# Reading a nanobody interface with MutT

A tryptophan, flanked by other aromatic rings and acidic loop residues, distinguishes this site on the Bacillota protein annotated as DNA mismatch repair protein MutT. All structures and outcomes here come from computation, not from measured affinities.

Target: MERFLMAAAVIRDGDRVVLVQNRWAIGTFWSLPGGRIEPGEAAVDAVVREVREETGLQVRPGDLAYVLETFNRELNYQFLYLVFPAQVEGGALRAPEADEFTVDARWVPVDEIPRYMTWPVYRDTLLQYLGGDGRRYRLNRDAGLKPPQ

Starting nanobody: DVQLVESGGGLVHPGGSLRLSCAASGRTDVIDSTGWFRQAPGKDREFVAAIRRIYNDTYYADSVQGRFTISRDNDKNSVYLQMNSLKPEDTAVYYCAAGRKGLYRRSESRVDYWGRGTQVTVSS

Co-folded model of the target and the binder:
Amino acid sequence: MERFLMAAAVIRDGDRVVLVQNRWAIGTFWSLPGGRIEPGEAAVDAVVREVREETGLQVRPGDLAYVLETFNRELNYQFLYLVFPAQVEGGALRAPEADEFTVDARWVPVDEIPRYMTWPVYRDTLLQYLGGDGRRYRLNRDAGLKPPQ
Amino acid sequence: DVQLVESGGGLVHPGGSLRLSCAASGRTDVIDSTGWFRQAPGKDREFVAAIRRIYNDTYYADSVQGRFTISRDNDKNSVYLQMNSLKPEDTAVYYCAAGRKGLYRRSESRVDYWGRGTQVTVSS
């Protein structure tokens, strides 16, 4: 089974969060900024690195927001997402350069998140966290490859 | 460090097929994506295909779309390029390439590791 360790950030300003648009061969979709934790890299350092690369923002990660574990049974994949709240310490929100897999970055009002994030497991977990759910571990045993149409 | 070794090159008639292999060794856990570039005599090296570990997400140059298929064998740390319907213009040295970040379709700037290349010749 292929396993992926991922780190992502909840970057908040009042009732808005930062989302990024990804353009992959499997599709175009919005997500929290983040990516793969590289071998030998701490999860919080991956958050700082990925946020800078994808959004131009400099952030300080806080304590863990939640862990989301997902499986894809068809492709035999396991994802473990470590999600951290992060405070902006500098930089300005910008779209990444054209040859990146990330093609846009925006401040998105919390009530508009469902217009952007269409993968239910990732969207719903984020909304539960933002709504004050104290659960730190979430499991989805079969999340699928791409958002429902 | 990472070493990439290509194999499977050779001589084939137009319309024929070849399968290239790229075996990775060393610190292969740093690799996010693996792919192929090619260089014909007197031309710049150009992107052919790439595959990311995440979802086995695949990318192809327009000139090979529908004829070439890239795949990955996780257990063997190997990436394969199945080349079908080969044309004389596919003649080139084919290089395995790997990146710690995703390989963008046309940019060598994401390549951290190169193989030594394998010759593919398509002629009558």

Numbering runs sequentially along each chain, not by an antibody scheme. The binder's CDR2 loop initially surrounds that tryptophan, the target's Trp24. Each variant mutates the binder and is compared with the parent sequence, the best design so far.

## Methionine in place of Arg52, alanine in place of Asp57

Q: Does this variant improve predicted binding?

A: No, it is a large regression, with no reliable pose. In the parent's CDR2, Arg52 lies against the target's Trp24 and Phe101, while Asp57 hydrogen-bonds to the backbone of its Ala25 and Ile26. Alanine cannot make those side-chain bonds, though either mutation could be responsible.

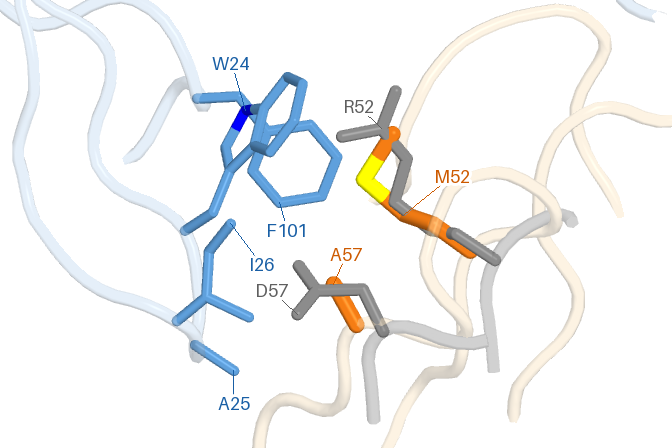
Met52 and Ala57 near target Trp24, Ala25, Ile26 and Phe101, with old side chains gray, new ones orange and target residues blue. These views use one predicted model apiece and draw its polar contacts as dashes; the description keeps to bonds found in a majority of the models.

## Proline in place of Ile54, glycine in place of Leu103

Q: How does this variant compare with the parent?

A: It is predicted to bind far worse, and its placement is uncertain. Ile54 rests on the target's Phe4, Trp24 and Phe79, whereas Leu103 in CDR3 only grazes target Phe101. Proline may distort CDR2, and glycine may loosen CDR3.

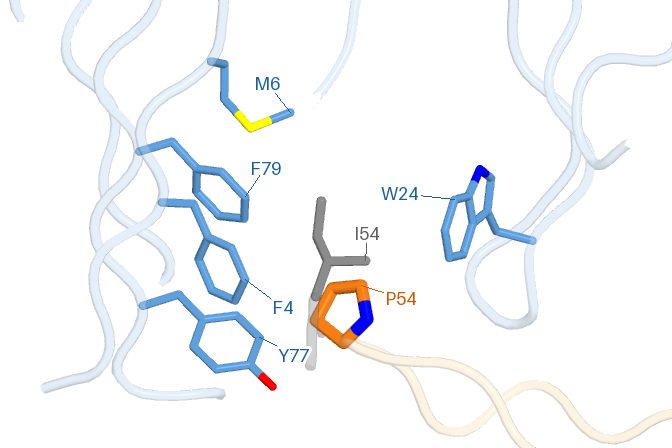
Proline in place of Ile54, near target Phe4, Trp24 and Phe79.

## Valine in place of Asp32, lysine in place of Arg52

Q: Should this variant keep, gain or lose binding?

A: It is likely to lose a great deal, and no convincing complex emerges. Asp32 in CDR1 only brushes target Arg36, but valine removes a complementary charge. Lysine keeps position 52 positive, yet lacks arginine's flat guanidinium group, which suits aromatic neighbors.

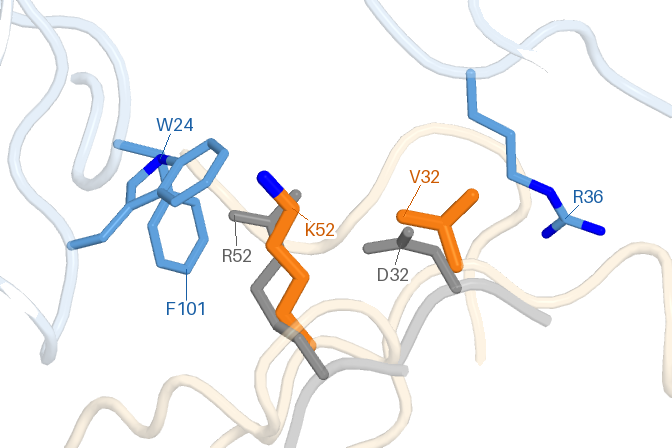
Val32 and Lys52 near target Trp24, Arg36 and Phe101.

## Threonine in place of Ile54, alanine in place of Asp57

Q: Is this variant a poorer binder than the parent?

A: Yes, it is modelled as much poorer, without a dependable pose. Threonine offers less surface to the target's aromatic cluster, and alanine again removes the group bonding to the target backbone. Both Ala57 variants fare badly, but neither isolates that mutation.

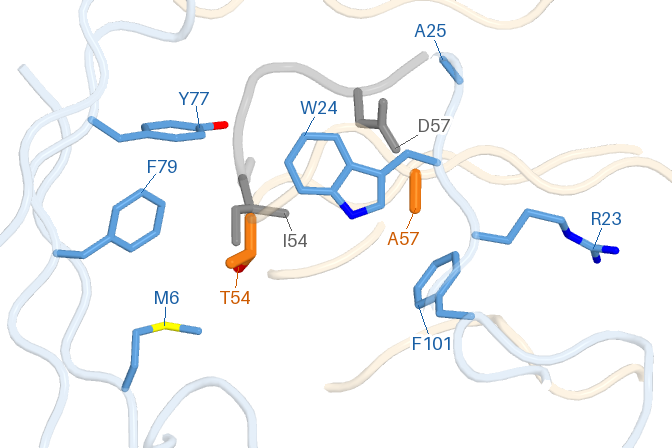
Thr54 and Ala57 near target Trp24, Ala25 and Phe79.

## Glutamine in place of Ile54, arginine in place of Tyr59

Q: True or false: this variant would outperform the parent.

A: True, predicted binding improves, and it becomes the parent sequence. Gln54 keeps isoleucine's three aromatic partners. Arg59, also in CDR2, still touches target Phe101, but trades tyrosine's contacts with Ala25 for a hydrogen bond to the Arg23 backbone and a salt bridge with Glu100. That charge pairing plausibly helps.

Elsewhere, binder Asp57 gains contact with target Trp24 but loses its bond to Ile26, and binder Tyr104 gains a bond to the target's Ala98 backbone.

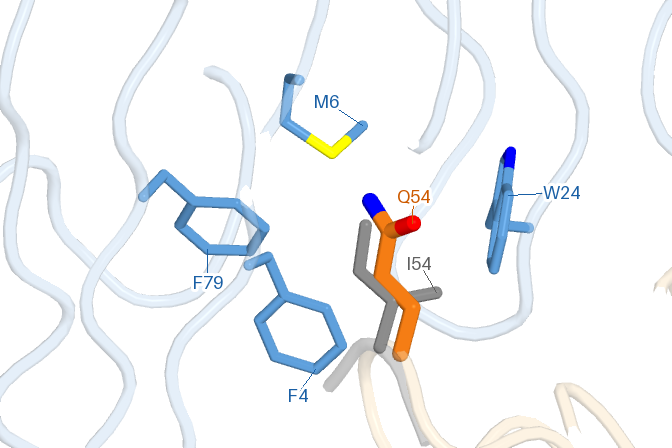
Glutamine in place of Ile54, near target Phe4, Trp24 and Phe79.

## Proline in place of Asn56, histidine in place of Arg110

Q: True or false: these mutations weaken binding.

A: True, the prediction is far weaker, with no trustworthy pose. Asn56 in CDR2 hydrogen-bonds to target Tyr77 through both backbone and side chain, and Arg110 in CDR3 pairs with target Asp99. Proline has no hydrogen-bond donor, and mostly neutral histidine makes a poor salt-bridge partner.

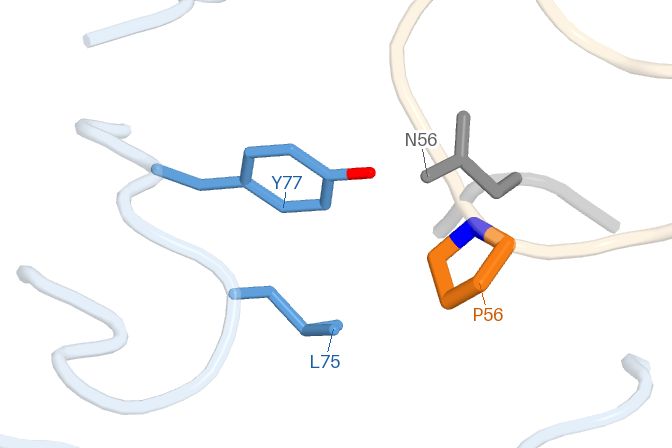
Proline in place of Asn56, overlaid on the parent's pose near target Leu75 and Tyr77.

## Phenylalanine in place of Tyr55, serine in place of Tyr104

Q: Does this variant represent an improvement?

A: No, predicted binding is about the same, so the parent stays. In CDR2, Phe55 keeps tyrosine's contacts with target Trp24, Ile26, Tyr77 and Phe79, suggesting the hydroxyl is dispensable. In CDR3, Ser104 gives up tyrosine's backbone bond to target Ala98 and its packing on that loop, but hydrogen-bonds to Glu100.

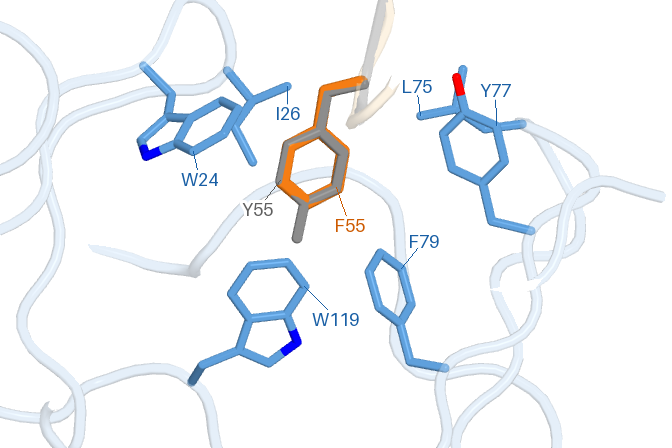
Phenylalanine in place of Tyr55, near target Trp24, Ile26, Tyr77 and Phe79.

## Valine in place of both Arg52 and Tyr104

Q: Following these mutations, how does the binder compare?

A: It is expected to bind worse. Val52 still touches target Trp24 and Phe101, but Val104 retains only Phe101 and lacks tyrosine's hydrogen bond. Binder Asp29 and Gln54 also lose contact with target Pro39 and Phe4, respectively, suggesting a looser fit overall.

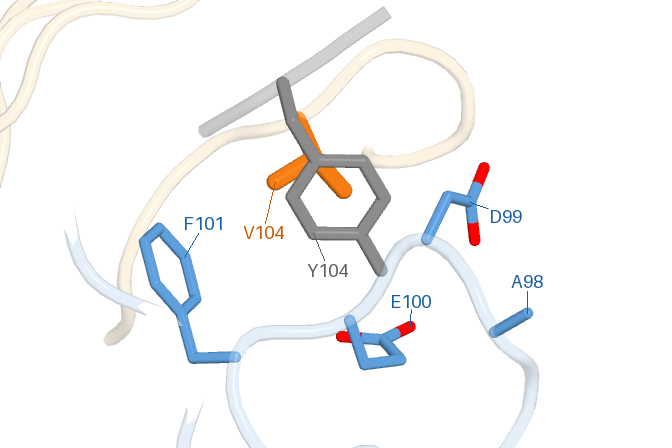
Valine in place of Tyr104, near target Ala98, Glu100 and Phe101.

## Glutamate in place of Val30, isoleucine in place of Tyr55

Q: Is binding expected to hold, rise or fall?

A: It is predicted to fall sharply, leaving the pose unresolved. Glutamate puts a charge where Val30 in CDR1 meets the target's nonpolar Pro39. Branched isoleucine may fit poorly among the rings that accommodate tyrosine or phenylalanine.

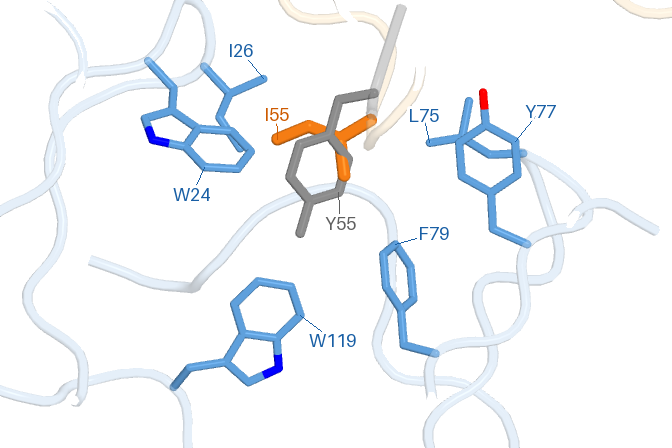
Isoleucine in place of Tyr55, near target Trp24, Tyr77 and Phe79.

## Glutamate in place of Asp29, tyrosine in place of Gln54

Q: Is this variant the poorer binder?

A: Yes, by a wide predicted margin. In CDR1, position 29 exchanges contact with target Pro39 for a backbone hydrogen bond to Arg36. Tyr54 keeps glutamine's aromatic partners, but binder Arg52 loses target Trp24 and binder Tyr55 loses target Tyr77. The bulkier ring may displace its neighbors.

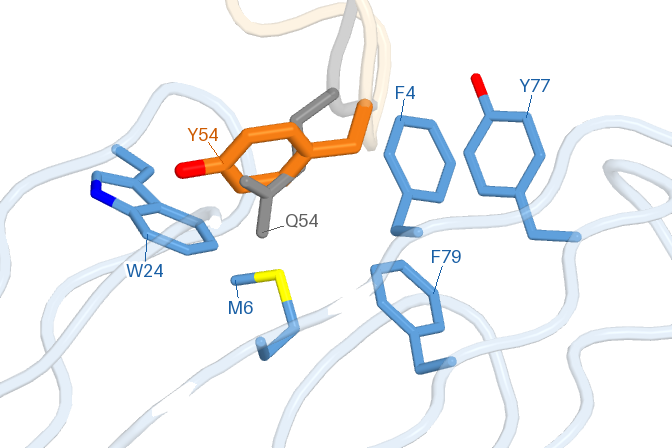
Tyrosine in place of Gln54, near target Phe4, Trp24 and Phe79.

## Valine in place of both Tyr55 and Asp57

Q: True or false: this variant would beat the parent.

A: False, it is predicted to underperform badly and finds no credible pose. Valine can neither match Tyr55's broad aromatic surface nor reproduce Asp57's hydrogen bond to the target's Ala25 backbone.

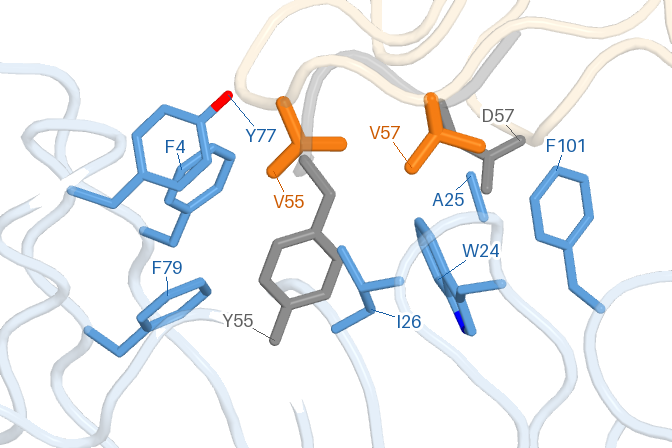
Val55 and Val57 overlaid on the parent's pose near target Trp24, Ala25 and Tyr77.

## Asparagine in place of Arg53, isoleucine in place of Tyr104

Q: True or false: these mutations make a weaker binder.

A: True, computed binding is much weaker, and the arrangement is uncertain. Arg53 in CDR2 pairs with target Glu2 and lies against Phe4. Asparagine would ease repulsion from target Arg36 but forfeit the salt bridge, while Ile104 cannot make tyrosine's hydrogen bond.

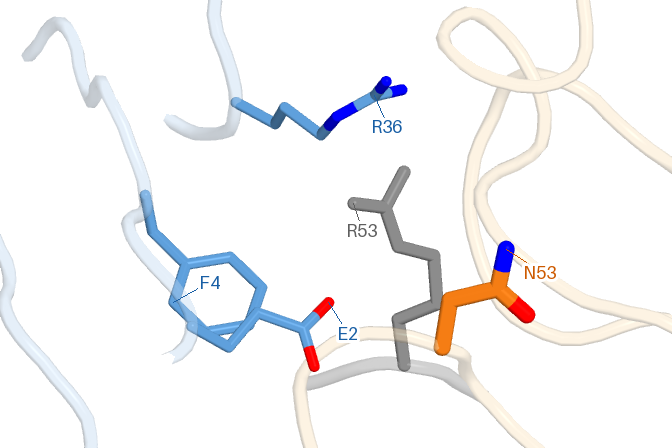
Asparagine in place of Arg53, overlaid on the parent's pose near target Glu2, Phe4 and Arg36.

## Serine in place of Asp29, asparagine in place of Tyr104

Q: Does this variant improve on the parent?

A: Yes, predicted binding improves, making this the new parent sequence. Ser29 trades contact with target Pro39 for a backbone hydrogen bond to Arg36, while Asn104 leaves tyrosine's contacts behind and only skims target Glu100. Contacts alone do not explain the gain, since Glu29 forms the same bond in a far poorer variant.

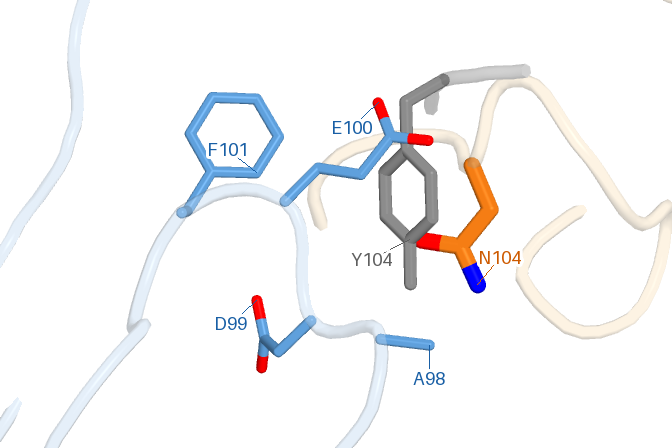
Asparagine in place of Tyr104, near target Ala98, Glu100 and Phe101.

## Isoleucine in place of Gln54, tyrosine in place of Arg59

Q: With these starting residues restored, how does binding compare?

A: It is modelled as worse. Position 54 keeps its partners, while Tyr59 returns to target Ala25, abandoning the Arg23 bond and Glu100 salt bridge. Binder Asp57 regains its bond to target Ile26, and Asn104 settles against target Glu100 and Phe101, apparently without compensating. This supports Gln54 and Arg59 as a pair.

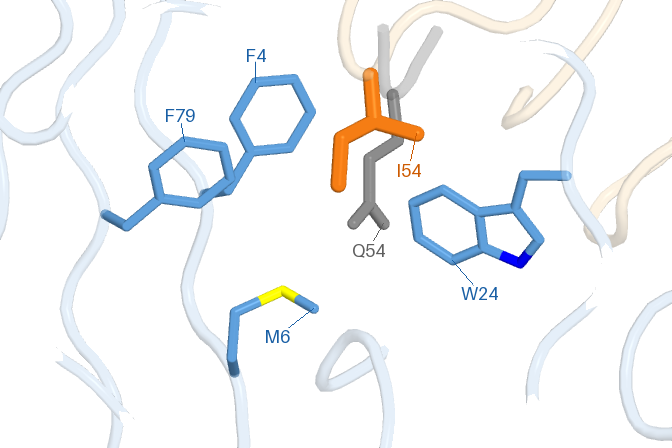
Isoleucine in place of Gln54, near target Phe4, Trp24 and Phe79.

## Arginine in place of Tyr55, isoleucine in place of Gly102

Q: Should this variant keep, gain or lose binding?

A: A large loss is predicted, with no reliable placement. Arginine brings charge into Tyr55's largely hydrophobic surroundings, which here include target Leu75. Isoleucine adds bulk in CDR3 where glycine scarcely meets target Phe101.

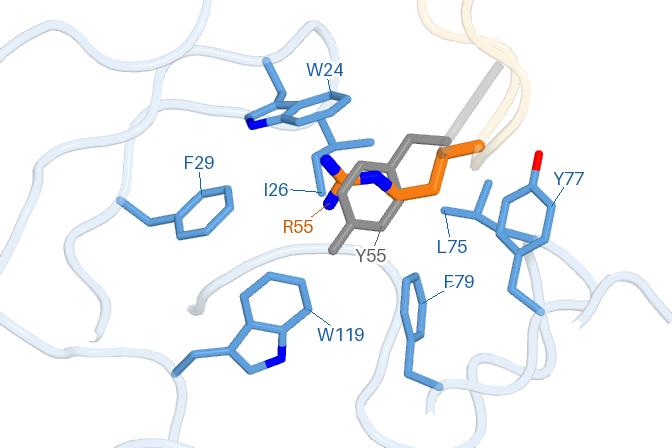
Arginine in place of Tyr55, overlaid on the parent's pose near target Trp24, Leu75, Tyr77 and Phe79.

## Tryptophan in place of Lys101, tyrosine in place of Leu103

Q: Is this variant a poorer binder than the parent?

A: Yes, far poorer in the prediction, and its pose is doubtful. The binder's Lys101 in CDR3 forms a salt bridge with target Glu53, despite nearby Arg49, and tryptophan removes that charge. Tyr103 enlarges a residue that hardly reaches the target.

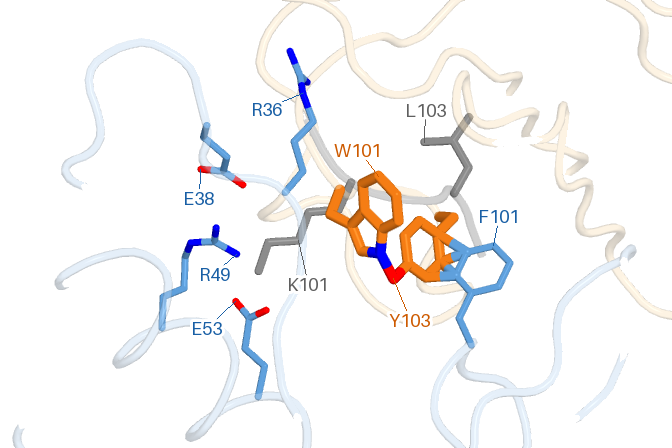
Trp101 and Tyr103 near target Arg49, Glu53 and Phe101.

## Valine in place of Arg59, tyrosine in place of Gly102

Q: True or false: this variant would outperform the parent.

A: False, it is predicted to fall far behind. Tyr102 adds packing on target Asp99 and Phe101 and a hydrogen bond to Asp99, but Val59 loses the bonds to Arg23 and Glu100, keeping only Phe101. Binder Val30 and Asn56 also lose backbone bonds to target Arg36 and Tyr77, respectively. The losses apparently outweigh the additions.

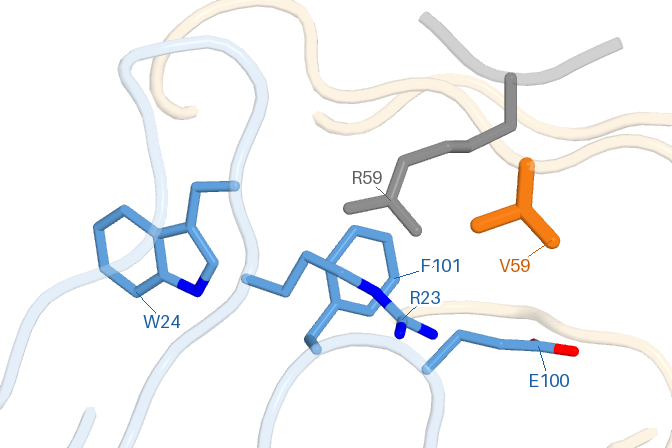
Valine in place of Arg59, near target Arg23, Glu100 and Phe101.

## What this target wants from a binder

The best design carries Ser29, Gln54, Arg59 and Asn104. It is predicted to bind far better than the start, with moderate confidence in the modelled interface.

Final sequence: DVQLVESGGGLVHPGGSLRLSCAASGRTSVIDSTGWFRQAPGKDREFVAAIRRQYNDTRYADSVQGRFTISRDNDKNSVYLQMNSLKPEDTAVYYCAAGRKGLNRRSESRVDYWGRGTQVTVSS

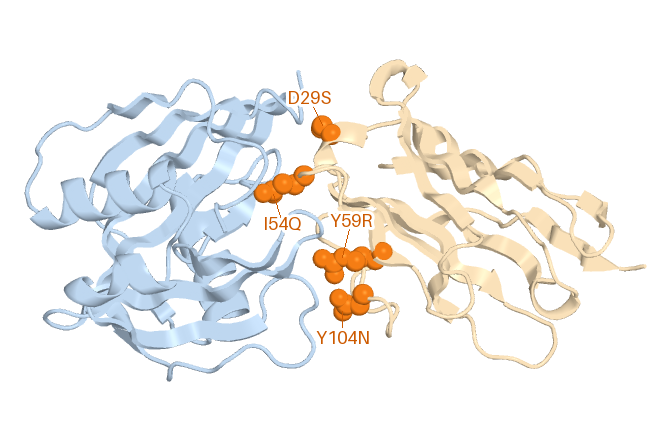
The final complex, with the target pale blue, the binder pale orange and changed side chains as orange spheres.

Because mutations come in pairs, single-position preferences remain inferences. The predictions favor a CDR2 fitted to the target's aromatic cluster around Trp24, with binder arginine at 52, glutamine at 54 and tyrosine or phenylalanine at 55. Binder Asn56 and Asp57 supply hydrogen bonds to target Tyr77 and the Ala25 backbone.

Around that core, the predictions favor positive side chains facing acidic ones: binder Arg53, Arg59, Lys101 and Arg110 meet target Glu2, Glu100, Glu53 and Asp99, respectively. Framework Arg72 and Asn74 also engage target Glu2. Small polar residues appear to suit binder positions 29 and 104, with Val30 resting on target Pro39.

The predictions argue against proline in CDR2, a bulky ring at 54, a nonaromatic residue at 55, nonpolar residues at 57, extra bulk at 102 or 103, and giving up those salt bridges.